# Mutating a nanobody against a flavodoxin-like protein

The target is a bacterial flavodoxin-like domain-containing protein.

Target sequence: MAKELVLYFSVYGTSKIVAEEIAKQTGADIREIEPVIPYDSNRDHYNALTRLAKKEHDEDQRPAIKNRIDITAYDRIYLGYSMWWYTFPMIIYTLFEQYDFSGKTIIPFNTHMCSKDGGTYKTIRELAPGQGCSKVCPSQCETRRTIPRRQ

Starting nanobody, numbered sequentially along the chain: QVQLVESGGGSVQAGGSLRLSCVASGDIPSLYAMGWFRQAPGKEREGVAALFPIDGMPYYADSVKGRFTVSLDNAKNTVYLQMNSLKPEDTALYYCAARTSDDDDRLTPSTYDYWGQGTQVTVSA

Every structure here, and every rise, fall or tie in binding, is computed rather than measured.

## The CDR1 and CDR2 contact surface

Problem: How does Y32H affect the predicted favourability of binding?

Solution: It goes down. In CDR1, Tyr32 rests against target Thr50 and Trp85. The histidine mutant yields no reliable pose, so a smaller, more polar ring may cover this patch poorly.

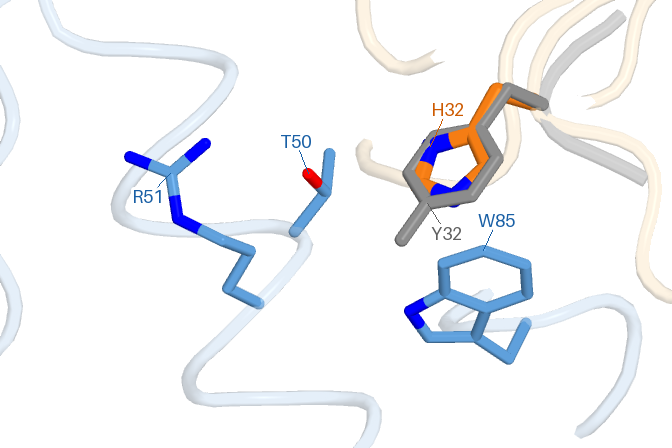
Y32H beside target Thr50, Arg51 and Trp85, with the old side chain gray, the new one orange and target residues blue. Throughout, dashed lines are the polar contacts of just the one model drawn; the text follows the consensus of the predictions, so the two can differ.

Problem: Is predicted binding preserved in the I54L mutant?

Solution: Preserved and improved, making this the baseline. Like isoleucine, CDR2's Leu54 packs against target Tyr46, Leu49, Thr50 and Trp84, and its backbone hydrogen-bonds to Tyr46. The nanobody shifts, losing some CDR1 packing while Phe52 and Met57 reach target Tyr46 and Asp104 bonds to target Asn47. Moving the side chain's branch outward may allow better seating.

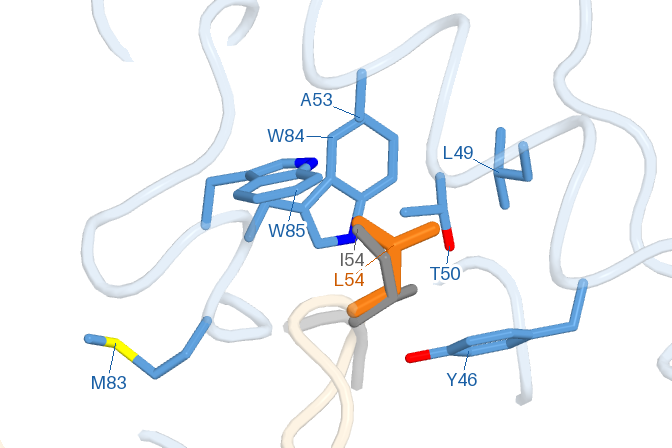
I54L among target Tyr46, Leu49, Thr50 and Trp84.

Problem: Label L54F as a predicted gain, loss or neutral change.

Solution: Loss. Phenylalanine keeps leucine's packing partners and adds target Ala53 and Trp85, but trades the bond to Tyr46 for backbone bonds to Trp84 and Trp85. The pose shifts, and binder Pro53 and Asp55 lose their backbone pairing with the target. The ring probably displaces the loop.

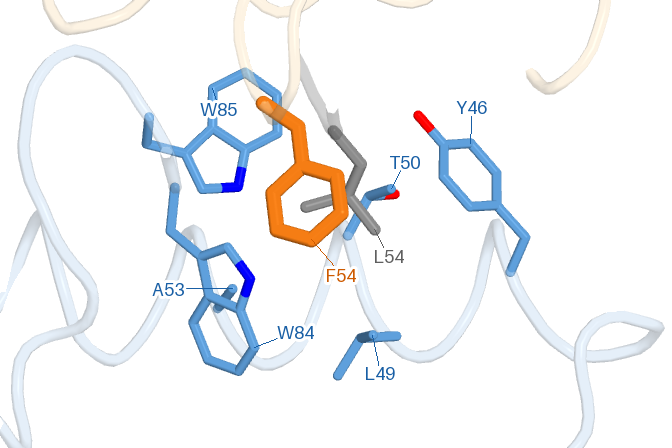
L54F near target Tyr46, Ala53, Trp84 and Trp85, with the old binder laid onto the new pose.

Problem: Which direction does predicted binding move with P53W?

Solution: Sharply downward. CDR2's Pro53 nestles against target Thr50, Trp85 and Tyr86, pairing backbones with Trp85. Tryptophan gains a hydrogen bond to Tyr86 but loses Thr50 and that pairing. As the nanobody shifts, its Leu31 and Asn74 lose their bonds to Tyr86, suggesting too little room for this much bulk.

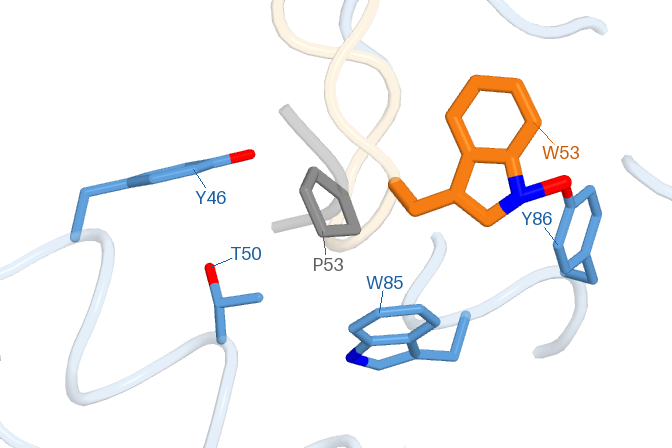
P53W beside target Thr50, Trp85 and Tyr86.

Problem: Determine whether predicted binding rises after P53L.

Solution: No, it falls steeply. No dependable pose emerges to replace proline's contacts. Even leucine may be too large here.

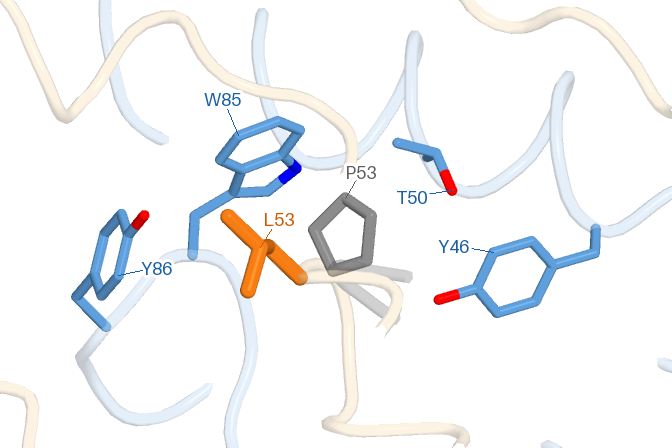
P53L beside target Thr50, Trp85 and Tyr86.

## The flanks of the contact surface

Problem: Is M57D/R106Y predicted to bind more strongly or weakly than the baseline?

Solution: Far more weakly. Met57 in CDR2 leans on target Tyr46, and Arg106 in CDR3 hydrogen-bonds to target Asn47. The mutant has no trustworthy pose, and either mutation could be responsible.

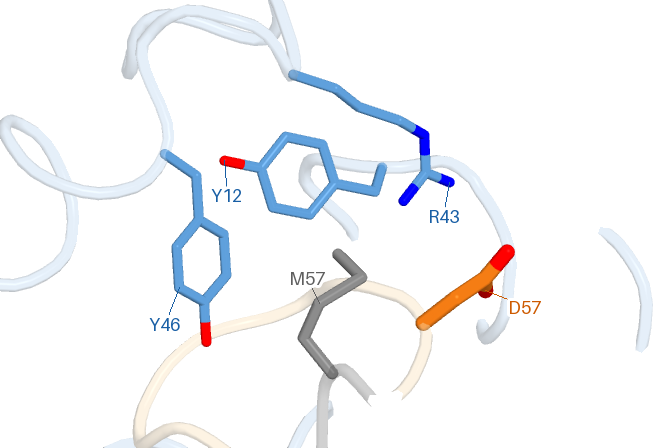
M57D near target Tyr12, Arg43 and Tyr46, with the mutant laid onto the earlier pose.

Problem: What does M57I do to the computed favourability of binding?

Solution: It goes down sharply. Isoleucine loses methionine's contact with target Tyr46 and only grazes Arg43. Binder Asn74 also loses its bond to target Tyr86. Hydrophobicity alone seems insufficient; methionine's reach and flexibility probably matter.

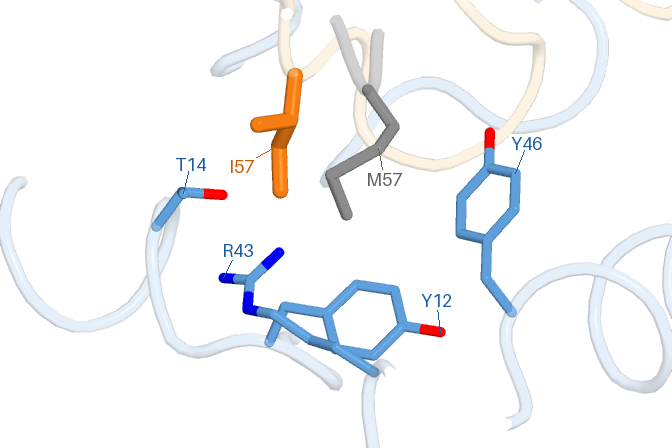
M57I near target Tyr12, Arg43 and Tyr46.

Problem: Does M57Q preserve predicted binding?

Solution: No, it is reduced. Glutamine has similar length but also leaves target Tyr46, merely brushing Thr14, Arg43 and Arg144. The bond from binder Asn74 again disappears. A polar amide is presumably a poorer partner for the aromatic ring.

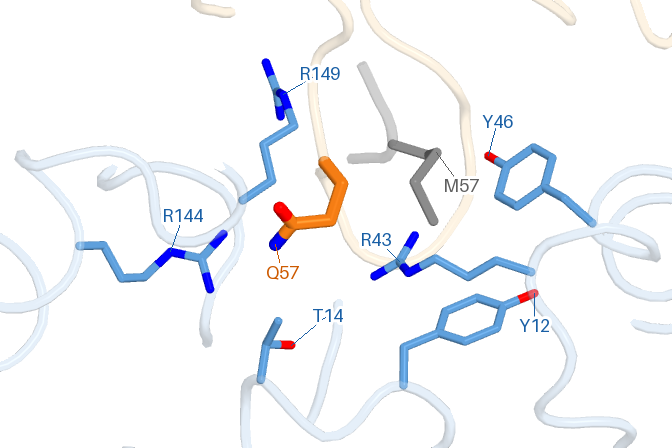
M57Q near target Thr14, Arg43, Tyr46 and Arg144.

Problem: Is L31R a predicted gain, loss or neutral change?

Solution: A large loss, with no credible pose. CDR1's Leu31 bonds to target Tyr86 through its backbone, which arginine could also do, so the contacts leave this unexplained.

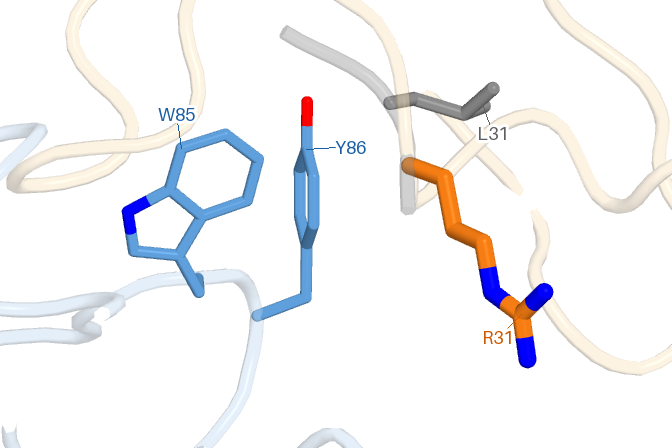
L31R beside target Trp85 and Tyr86.

Problem: Which way does predicted binding move with S30D/G56D?

Solution: Nowhere; it stays about flat, and the baseline stands. Ser30 in CDR1 and Gly56 in CDR2 hardly reach the target. Asp30 forms a salt bridge with target Lys54 and Asp56 bonds to target Thr14 and Ser82, while binder Pro53 loses target Tyr86. The cost of stripping water from the carboxylates may offset their new bonds.

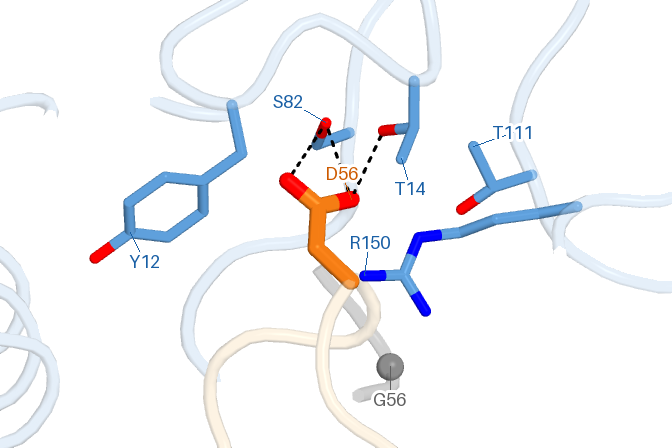
G56D near target Tyr12, Thr14 and Ser82, with the old binder laid onto the new pose.

## The CDR2 tip and neighbouring CDR1

Problem: Determine whether D55S raises predicted binding.

Solution: No, it falls greatly. CDR2's Asp55 hydrogen-bonds to target Ser82 and pairs backbones with Met83. Serine lies in a different pose, touching target Met83 and His112 and pairing with Trp85 and Tyr86. This short, uncharged side chain may fail to anchor the loop.

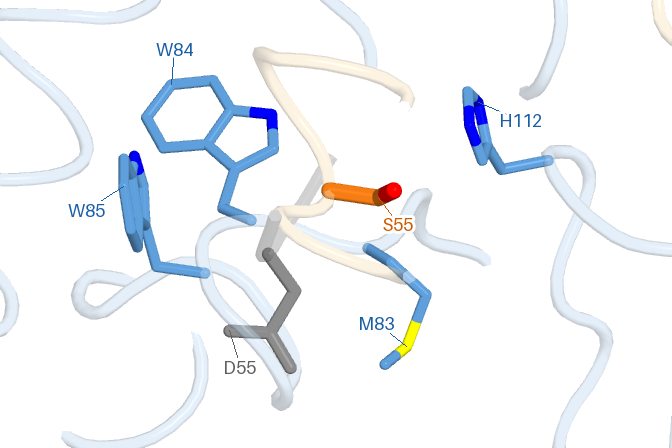
D55S near target Met83, Trp85 and His112, with the old binder laid onto the new pose.

Problem: Is L54Q/M57F a stronger or weaker predicted binder than the baseline?

Solution: Much weaker. Gln54 abandons leucine's hydrophobic pocket, and its backbone bonds to target Arg43. Phe57 takes over the pocket, extending beyond methionine's Tyr46 contact, while binder Pro53 loses target Trp85 and Tyr86. The loop appears to slip out of register, though neither mutation can be singled out.

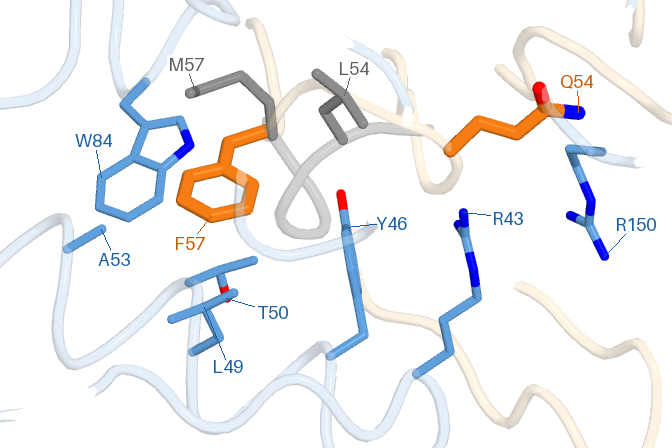
L54Q/M57F near target Arg43, Tyr46, Leu49 and Trp84, with the old binder laid onto the new pose.

Problem: How does Y32V/P53T affect the modelled favourability of binding?

Solution: It drops steeply, leaving no reliable pose. In the baseline, Tyr32 touches target Lys54 and Trp85, and Pro53 also lies against Trp85. Disturbing both may undo that packing, but their separate effects are unknown.

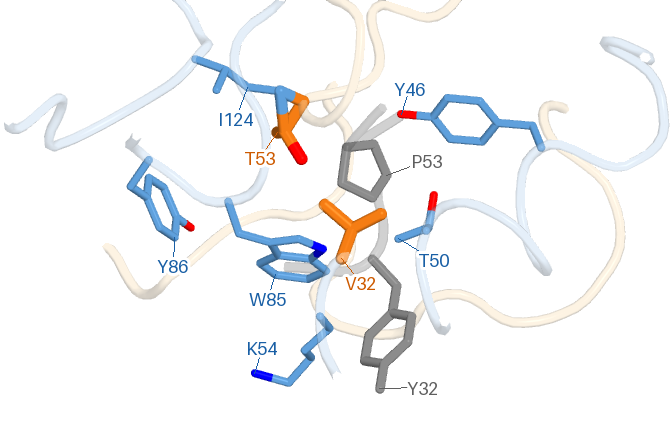
Y32V/P53T near target Thr50, Lys54, Trp85 and Tyr86.

Problem: Is predicted binding preserved with P29Y?

Solution: Preserved and improved, so it joins I54L in the baseline. CDR1's Pro29 has no consistent target contact, whereas tyrosine packs against target Tyr86. Binder Met34 also regains Tyr86, and Pro58 meets target Cys114. The new ring probably helps enclose Tyr86 without sacrificing an existing anchor.

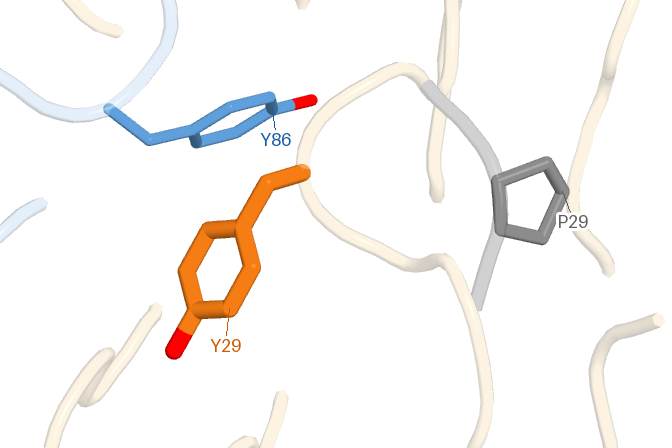
P29Y beside target Tyr86, with the old binder laid onto the new pose.

Problem: Label D55H as a predicted gain, loss or neutral change.

Solution: Loss. In this baseline, Asp55 pairs backbones with target Met83 and Met113. Histidine keeps Met83, drops Met113, touches Tyr12 and bonds to Ser82, while binder Arg106 loses target Asn47. The contacts give no clear cause, though the site may prefer an acid.

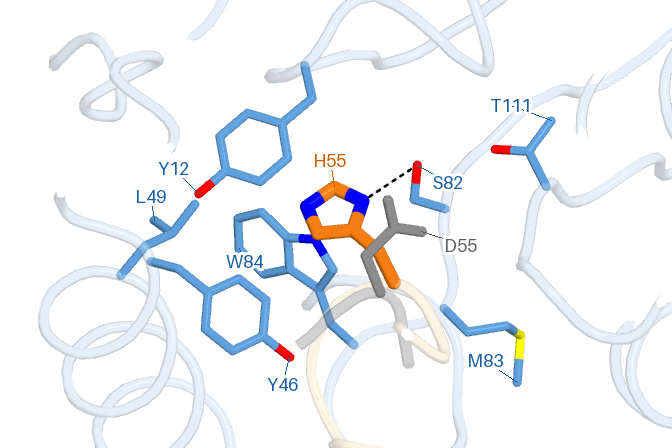
D55H near target Tyr12, Ser82, Met83 and Trp84.

Problem: Which direction does predicted binding move with P53A/D55E?

Solution: Upward, and both mutations enter the baseline. Binder Ala53 retains proline's packing on target Trp85 and Tyr86 and its backbone pairing. Glu55 gives up target Met113 but keeps Met83, packs against Tyr12 and Trp84, and bonds to Ser82 and Trp84. Binder Tyr32 regains target Thr50, while Asp104 loses a salt bridge to target Arg51. The longer acid may reach its partners better, but neither mutation is tested alone.

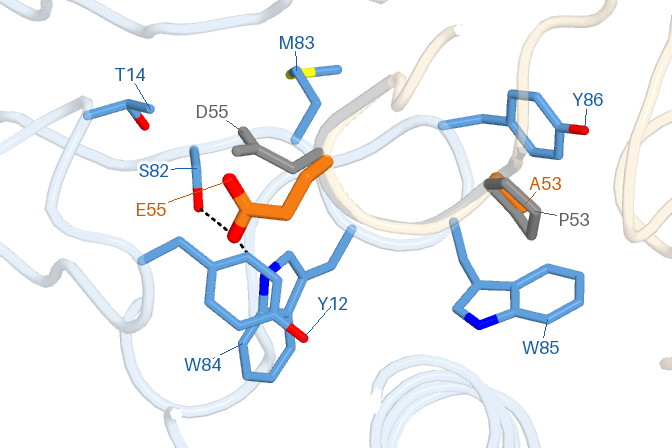
P53A/D55E near target Tyr12, Ser82, Trp84, Trp85 and Tyr86.

## The whole interface

The best design, P29Y/P53A/I54L/D55E, has a confidently modelled interface and is predicted to bind far better than the start.

Final sequence: QVQLVESGGGSVQAGGSLRLSCVASGDIYSLYAMGWFRQAPGKEREGVAALFALEGMPYYADSVKGRFTVSLDNAKNTVYLQMNSLKPEDTALYYCAARTSDDDDRLTPSTYDYWGQGTQVTVSA

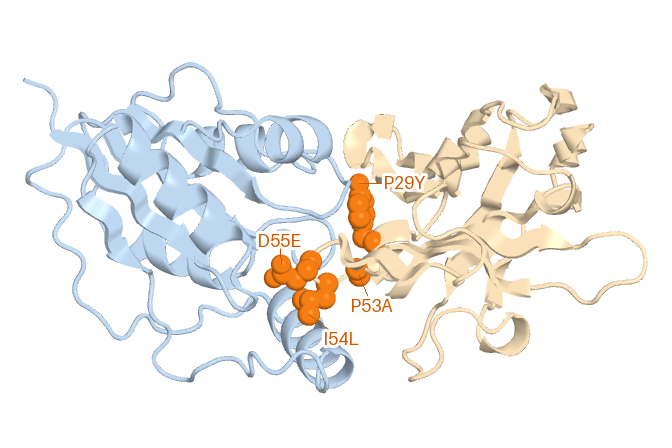
The final complex, with the target pale blue, the binder pale orange and mutated side chains as orange spheres.

The predictions favor a CDR2 that follows the target's backbone at Met83 and Trp85. That means a compact residue at binder position 53, leucine at 54 for the pocket between target Tyr46 and Trp84, an acid at 55 near target Ser82, and flexible, nonpolar methionine at 57 against target Tyr46.

In CDR1, they favor tyrosines at 29 and 32, covering target Tyr86 and Trp85 respectively, with Leu31 retained. The model adds support from framework residues 71 to 74 along the target's loop around Cys114, and from polar CDR3 residues at target Asn47 and Arg51.

They disfavor bulk at binder position 53, phenylalanine at 54, serine or histidine at 55, isoleucine or glutamine at 57, histidine at 32 and arginine at 31. Extra contacts alone do not ensure better predicted binding, especially when they displace the CDR2 backbone.